An arginine, long and positively charged, stands beside a leucine and an isoleucine in one strand of the target, a GIY-YIG domain-containing protein from Alphaproteobacteria. The binder is a nanobody (VHH) of 120 residues.

Target sequence: MADKPTSAGHVSPPRGLKPHHPTPNYVYLIATCDAGQTRSYVGWTTDLEKRLAAHNAGTGAKSTRGRQWRLIHSEVFKTRGEAMAREYALKKDRSARRALMHAAGLDGGSV

Starting nanobody: QVQLQESGGGLVQAGGSLRLSCAASGSISNFIATDWDRQAPGKQRELVATIFRRGGTYYADSVKGRFTISRDNAKNTVYLQMNSLKPEDTAVYYCNANLQVRGRITEHYWGQGTQVTVSS

Folding the sequences together gives this model.
């Protein structure tokens, strides 16, 4: 009964925690795990493990349902605003995403 | 700078078992995720299994129930136990890890791979 997909689909904008350490804000790139055509998805979260579990459980996003995903790349930011701005930029920058996929050994070159 | 070294590959008959090891040159407690991938000749590299920092795991459907990923933080090593091996499991197996370095950028490291050959 290990780590089940618990509240993974409920990642909200970060809230202030007790002020020992600020909550990290991640922008992430995930790619499909199966041997078919590689797809990618960009998102942001305060908890990478929970968010990826949500995507793989079909509760992450409509576009990621029905597929298996793995973490390719992440960037960490101190503020939600920085993370959301970076998420938007990375979503629009196809060449940057392709470069990250290639660096992770997923060059789409199955084609 | 982290180095990953796979070992434990080899030739095994169908139905047999192997345990792969991925030894890291540094602490694996900093790894956000550690993956085993495989690539058979003429095929795309595919993810086989993942273990996350907090202990969650993932397995590709083709290996669920036969493969188990685990880690030993004291030995800085991640393992892939492969049971009930099939000829279709023949591939080069790669360890790779995603870890957070100070600042905003996570780095992704790959080992050089270890060959697993399953004969019928």
């Amino acid at each position: 009964m290990a780590d089940k997909p618990t509240s993974a689909g409920h990642v909200s904008p970060p809230r202030g925690l007790k002020p020992h350490h600020p909550t990290p804000n991640y922008v992430y790139l995930i790619a499909t795990c199966d041997a078919g055509q590689t797809r990618s998805y960009v998102g942001w979260t305060t908890d990478l493990e929970k968010r990826l579990a949500a995507h793989n459980a079909g509760t992450g996003a409509k576009s990621t349902r029905g597929r298996q995903w793995r973490l390719i790349h992440s960037e960490v930011f101190k503020t939600r605003g920085e993370a959301m701005a970076r998420e938007y930029a990375l979503k629009k920058d196809r060449s940057a995403r392709r470069a990250l996929m290639h660096a992770a050994g997923l060059d789409g070159g199955s084609v | 700078q982290v180095q990953l070294q796979e070992s434990g590959g080899g030739l095994v008959q169908a139905g047999g078992s192997l345990r792969l090891s991925c030894a890291a040159s540094g602490s694996i407690s900093n790894f956000i995720a550690t993956d085993w991938d495989r690539q058979a000749p003429g095929k795309q590299r595919e993810l086989v299994a993942t273990i996350f920092r907090r202990g969650g795991t993932y397995y590709a459907d083709s290996v669920k129930g036969r493969f188990t990923i685990s880690r030993d933080n004291a030995k800085n090593t991640v393992y892939l136990q492969m049971n009930s091996l099939k000829p279709e499991d023949t591939a080069v197996y790669y360890c790779n890890a995603n870890l957070q370095v100070r600042g905003r950028i996570t780095e992704h490291y790959w080992g050089q791979g270890t060959q697993v050959t399953v004969s019928s």

That arginine is the target's R70. Numbering is sequential along each chain and follows no antibody scheme. All structures and changes in binding described here are computed, and none has been checked by measurement. Mutations are always in the nanobody, and each variant is compared with the current lead. At first this is the starting design, which the modelling cannot place reliably on the target.

## Position 105, histidine

The first mutation is I to H at position 105, in CDR3, where the isoleucine has no dependable contacts. The variant ranks about the same. The histidine lies against the target's H73, but this brings no evident advantage, and the starting design stays.

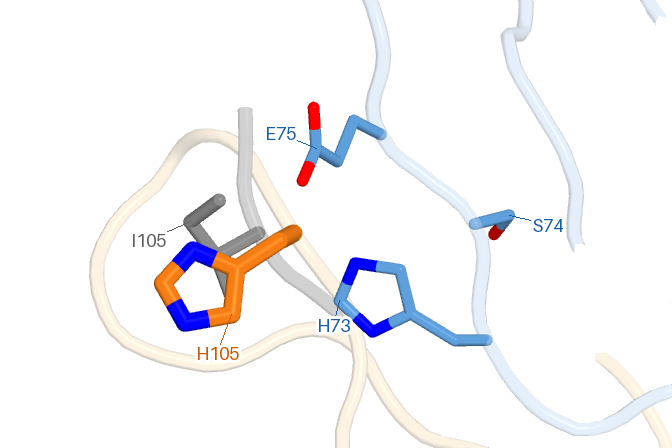
I to H at position 105 near target H73, S74 and E75, with the old side chain gray, the new one orange and target residues blue. These views use one predicted model apiece and draw its polar contacts as dashes; the description keeps to bonds found in a majority of the models.

## Positions 35 and 55

This variant combines D to I at position 35 (CDR1) with G to N at position 55 (CDR2), neither of which has a known partner. It ranks worse. No reliable pose emerges, so lost charge cannot be told apart from lost backbone flexibility as the cause.

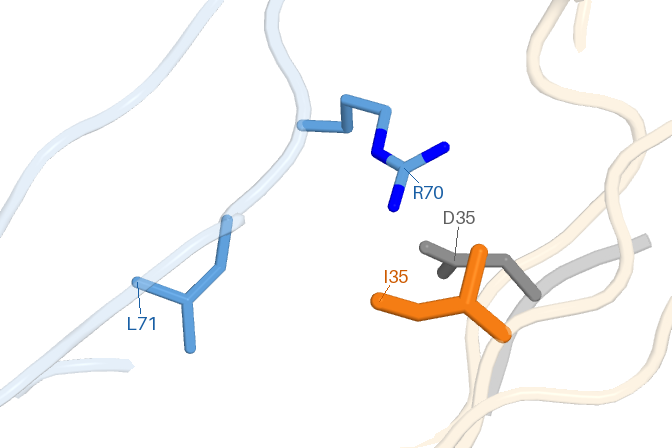
D to I at position 35, with target R70 and L71.

## Position 108, glutamine

H to Q at position 108 replaces a CDR3 ring of unknown contacts with a neutral amide. Predicted affinity decreases. The complex remains uncertain and offers no explanation.

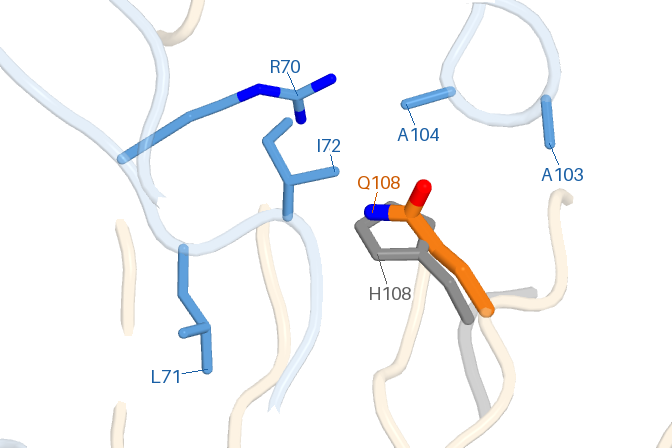
H to Q at position 108, with target R70, L71, I72, A103 and A104.

## Position 104, glutamate

R to E at position 104 reverses the charge of a CDR3 residue with no established partner. The modelled interaction gets weaker, and the nanobody still has no settled place on the target.

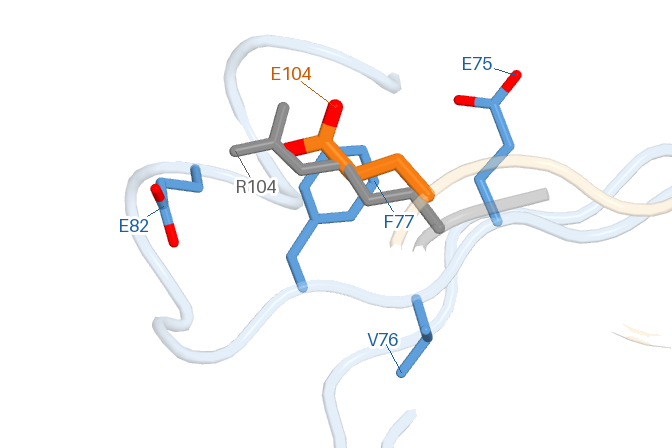
R to E at position 104, with target E75, V76, F77 and E82.

## Position 96, glutamate

At the base of CDR3, N to E at position 96 puts an acid in place of an amide whose contacts are undefined. This ranks worse, again without a trustworthy structure to interpret.

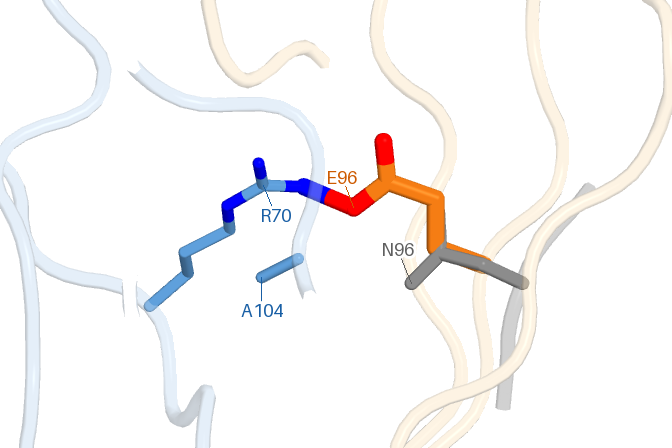
N to E at position 96, with target R70 and A104.

## Position 104, tyrosine

R to Y at position 104 trades the same arginine for an aromatic ring. Predicted affinity decreases, and the pose stays unresolved. Both replacements here remove a positive charge, which may matter, though no contact confirms it.

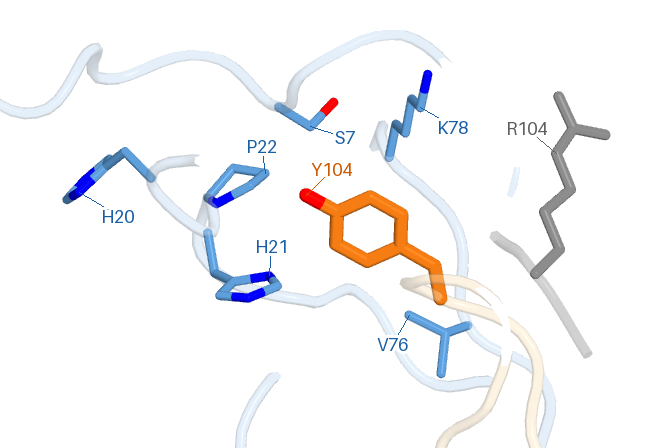
R to Y at position 104, with the old binder laid onto the new pose near target H20, H21, P22, V76 and K78.

## Position 58, aspartate

Y to D at position 58 swaps a CDR2 ring, so far without a defined partner, for a short acid. The variant ranks worse. Lost aromatic surface is a possible reason, but the model is too uncertain to say.

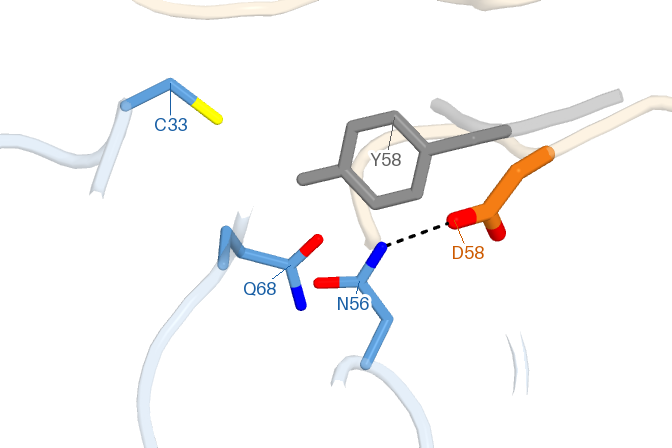
Y to D at position 58, with target C33, N56 and Q68.

## Position 108, arginine

H to R at position 108 gives a longer, positively charged side chain to a position that still has no known contacts. The modelled interaction gets far stronger, and this variant becomes the current lead.

A well-defined pose appears. The nanobody's R108 hydrogen-bonds to the backbone of target L71 and rests against target A104 and R70. Like charges so close might be expected to repel, but the flat ends of arginines can stack, especially with an acid nearby. Here the nanobody's D35 forms a salt bridge with R70, which probably eases the repulsion.

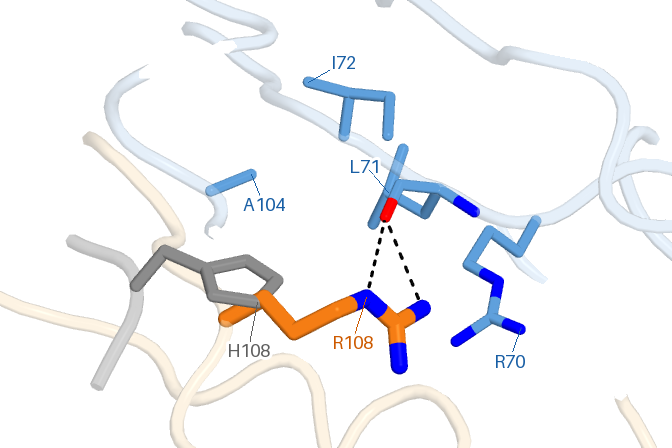
H to R at position 108, with target R70, L71, I72 and A104.

## Positions 35 and 52

D to G at position 35 comes with F to R at position 52, in CDR2. In the current lead, D35 pairs with target R70 and F52 leans on target L52. The variant ranks far worse, and the defined pose is lost. Removing the acid beside two arginines could explain this, as could putting a charge against a leucine. The effects cannot be separated.

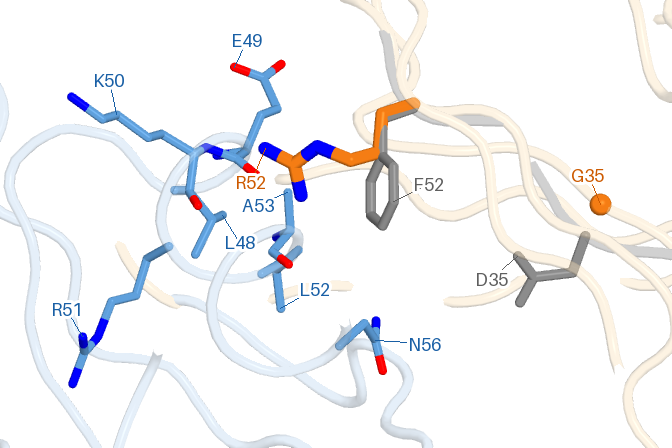
F to R at position 52 and D to G at position 35, laid onto the earlier pose near target E49, L52, A53 and N56.

## Position 105, valine

I to V at position 105 shortens a side chain that only grazes target H73, S74 and E75. Predicted affinity is essentially unchanged, so the isoleucine stays. The valine sits against H73. Since histidine also made little difference, this side chain seems to contribute little.

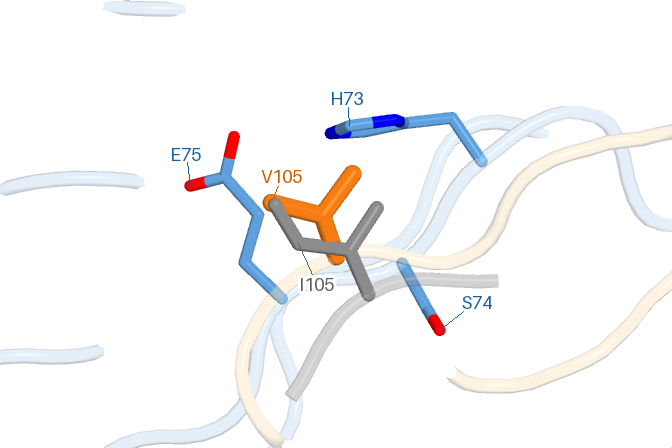
I to V at position 105, with target H73, S74 and E75.

## Positions 103 and 106

CDR3 takes G to D at position 103 together with T to K at position 106. The glycine brushes target V76, while the threonine hydrogen-bonds to the backbone of target S74. The modelled interaction gets weaker.

The nanobody shifts. D103 gains a main-chain hydrogen bond with V76, but K106 only skims target H73 and S74. The nanobody's R54 loses its salt bridge to target E49, its R104 comes away from V76, and its W110 loses a hydrogen bond to the backbone of target A104. These losses probably outweigh the gain, though either mutation could be responsible.

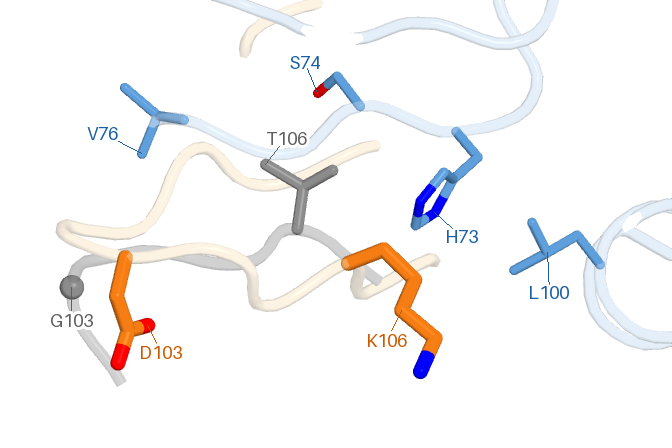
T to K at position 106 and G to D at position 103, with the old binder laid onto the new pose near target H73, S74 and V76.

## Position 108, lysine

R to K at position 108 keeps the charge of the residue that touches target R70 and A104 and bonds to the L71 backbone. Predicted affinity decreases.

Lysine retains the L71 bond and the A104 contact, but stays near R70 without packing against it. The nanobody's D35 and N96 lose their bonds to R70, and its R45 loses one to the backbone of target G105. Charge alone is evidently insufficient, and arginine's flat guanidinium group probably helps organize this cluster.

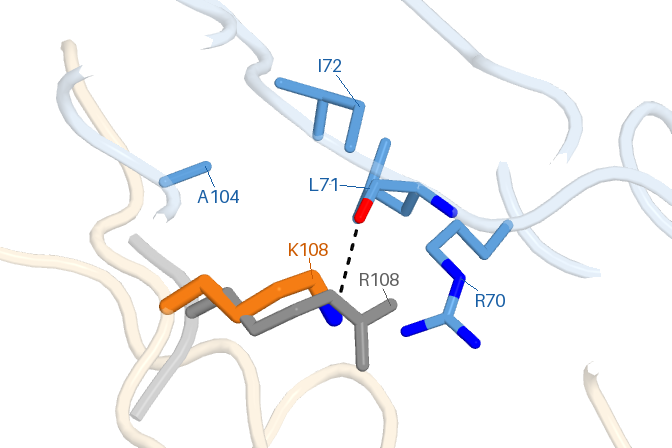
R to K at position 108, with target R70, L71, I72 and A104.

## Position 108, serine

R to S at position 108 puts a small hydroxyl side chain where arginine spans target R70, L71 and A104. This ranks far worse, and the nanobody can no longer be placed reliably. Serine presumably lacks the reach. Of the residues tried here, only the two long, basic ones give a defined pose.

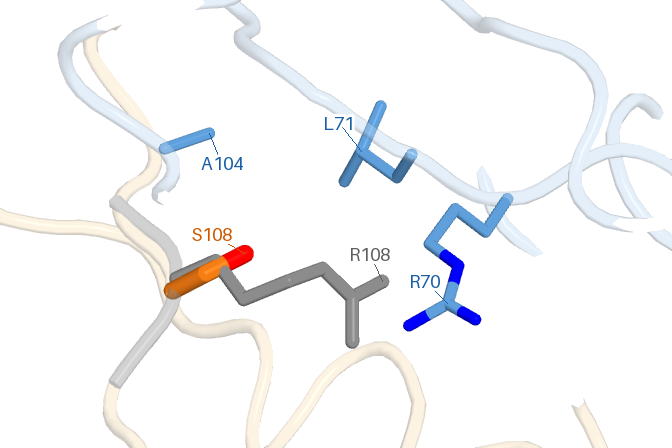
R to S at position 108, laid onto the earlier pose near target R70, L71 and A104.

## Position 54, proline

In CDR2, R to P at position 54 replaces an arginine that forms salt bridges with target D47 and E49. The modelled interaction gets weaker. Proline makes no lasting contact with the target. The likely cost is the lost charge pairing, although proline's rigid backbone may also disturb the loop.

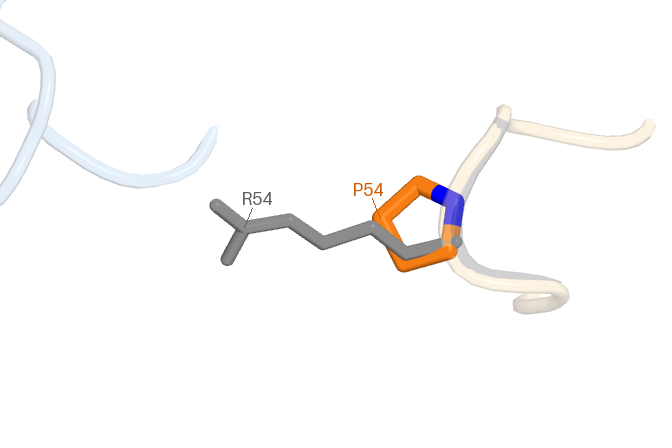
R to P at position 54, with the old binder laid onto the new pose and no target residue close enough to draw.

## Positions 52 and 106

F to M at position 52 is paired with T to S at position 106. The phenylalanine contacts target L52, and the threonine bonds to the backbone of target S74. Predicted affinity increases greatly, and both mutations enter the current lead.

M52 lies against target E49 as well as L52. S106 keeps the bond to S74 and adds a main-chain hydrogen bond with it. The gain comes despite the nanobody's R54 losing its salt bridge to E49 and its N98 losing contact with target L71. Flexible methionine may fit the helix surface better, and the smaller serine may let CDR3 approach the strand more closely. Neither is tested alone, so the credit belongs to the pair.

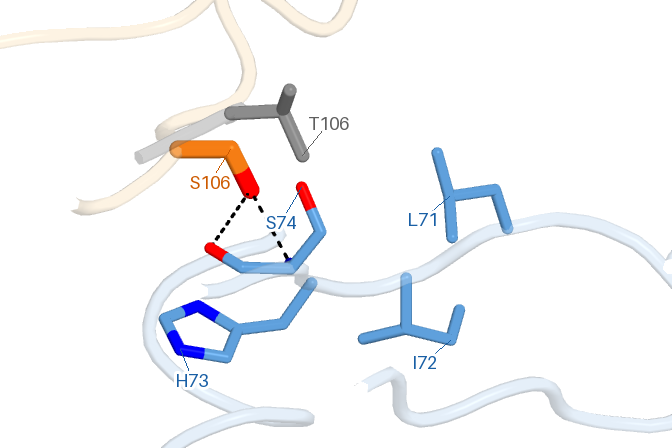
T to S at position 106, with target L71, I72, H73 and S74.

## Position 100, tyrosine

Q to Y at position 100 enlarges a CDR3 residue that makes only glancing contact with target S74 and V76. The variant ranks better and becomes the current lead.

The tyrosine settles against target Y26, S74 and V76 and hydrogen-bonds to S74. A broad ring with a polar tip seems well suited to this partly hydrophobic strand surface. That apparently outweighs the loss of hydrogen bonds from the nanobody's R45 to the target's G105 backbone and from its N96 to target R70.

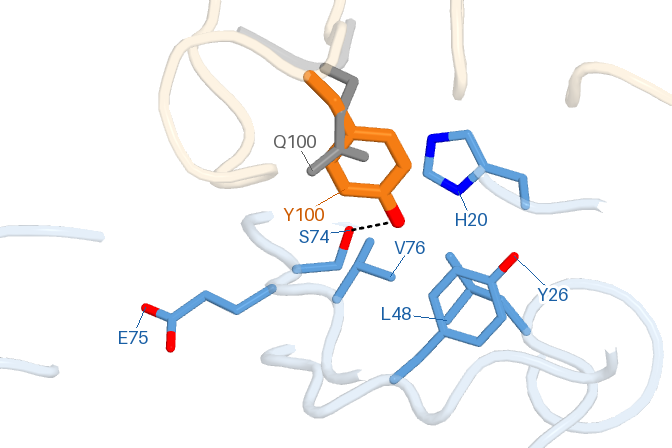
Q to Y at position 100, with target Y26, L48, S74 and V76.

## Position 52, histidine

M to H at position 52 exchanges the flexible side chain lying on target E49 and L52 for a polar ring. Predicted affinity decreases.

Histidine hardly reaches L52, and the pose moves. The nanobody's Q44 and R45 gain bonds to the target backbone, and its R53 meets E49. However, its R54 loses a backbone hydrogen bond to E49, Y58 leaves target N56, and Y100 loses its bond to target S74. This spot probably prefers a nonpolar side chain that can adapt to the helix.

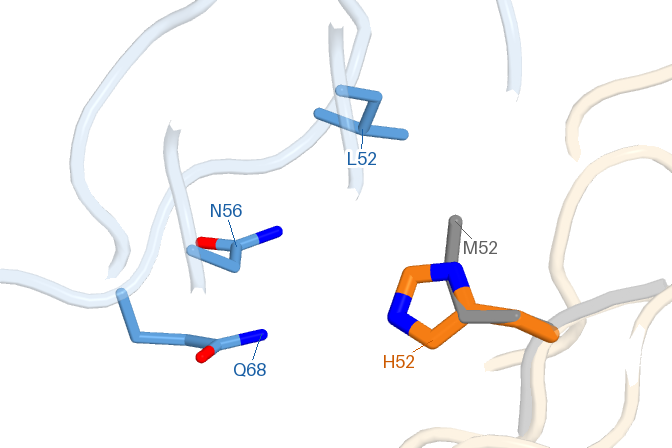
M to H at position 52, with the old binder laid onto the new pose near target L52, N56 and Q68.

## Positions 98 and 100

N to G at position 98 accompanies Y to Q at position 100, both in CDR3. The asparagine bonds to the backbone of target I72, and the tyrosine covers target Y26, S74 and V76. The modelled interaction gets much weaker.

G98 has no stable contact, and Q100 only brushes target Y26 and L48. The nanobody's R104 and S106 lose their main-chain bonds along target H73, S74 and V76. New contacts from its L47, N96 and I105 do not compensate. The drop is larger than the earlier gain from tyrosine, which suggests that losing N98 also hurts.

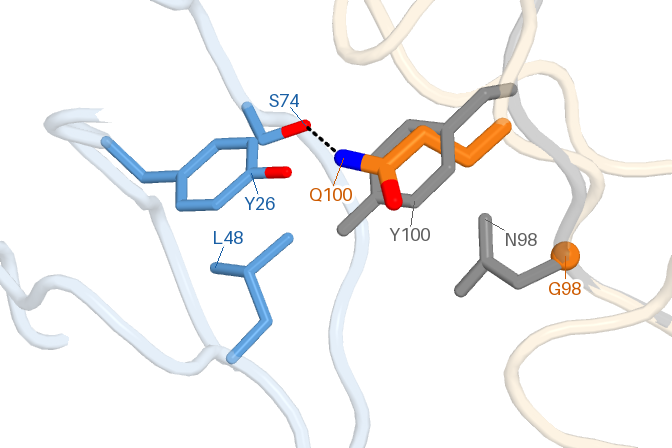
Y to Q at position 100 and N to G at position 98, with the old binder laid onto the new pose near target Y26, L48 and S74.

## What the predictions favor

The best design carries H to R at position 108, F to M at position 52, T to S at position 106 and Q to Y at position 100. It ranks far better than the start and has a confidently modelled interface.

Final nanobody: QVQLQESGGGLVQAGGSLRLSCAASGSISNFIATDWDRQAPGKQRELVATIMRRGGTYYADSVKGRFTISRDNAKNTVYLQMNSLKPEDTAVYYCNANLYVRGRISERYWGQGTQVTVSS

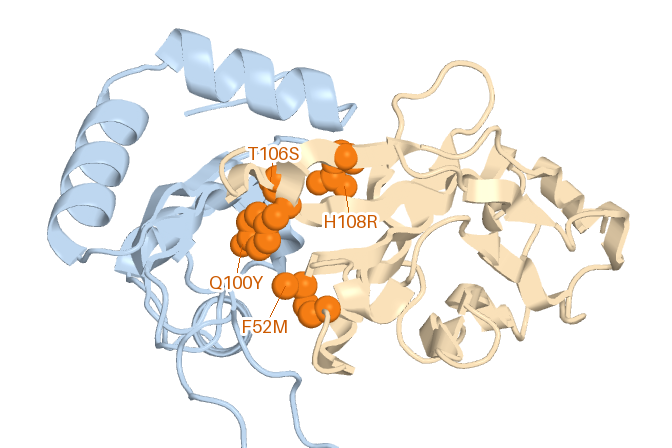
The final complex, with the target pale blue, the nanobody pale orange and side chains that differ from the start shown as orange spheres.

Around target R70, the predictions favor an arginine at nanobody position 108, which in the final model bonds to the backbone of target L71 and I72 and touches A104. Acids at nanobody positions 35 and 37 form salt bridges with R70 and probably make the neighboring positive charges tolerable.

Along the target strand from I72 to V76, they favor a CDR3 that offers hydrogen bonds through N98, the main chain of R104 and a small hydroxyl residue at 106. A tyrosine at 100 covers target Y26 and V76, while position 105 tolerates some variety.

At the target helix, they favor a flexible nonpolar residue at nanobody position 52 against target L52, with the nanobody's Y58 lying on L52 and N56. An arginine at 54 pairs with target D47 and again with E49 in the final model.

The changes to avoid are other residues tried at 108, even lysine, along with histidine at 52 and proline at 54. Removing the side chain at 35 or 98, or adding charge at 52, 103 or 106, is also suspect, although those mutations are seen only in pairs.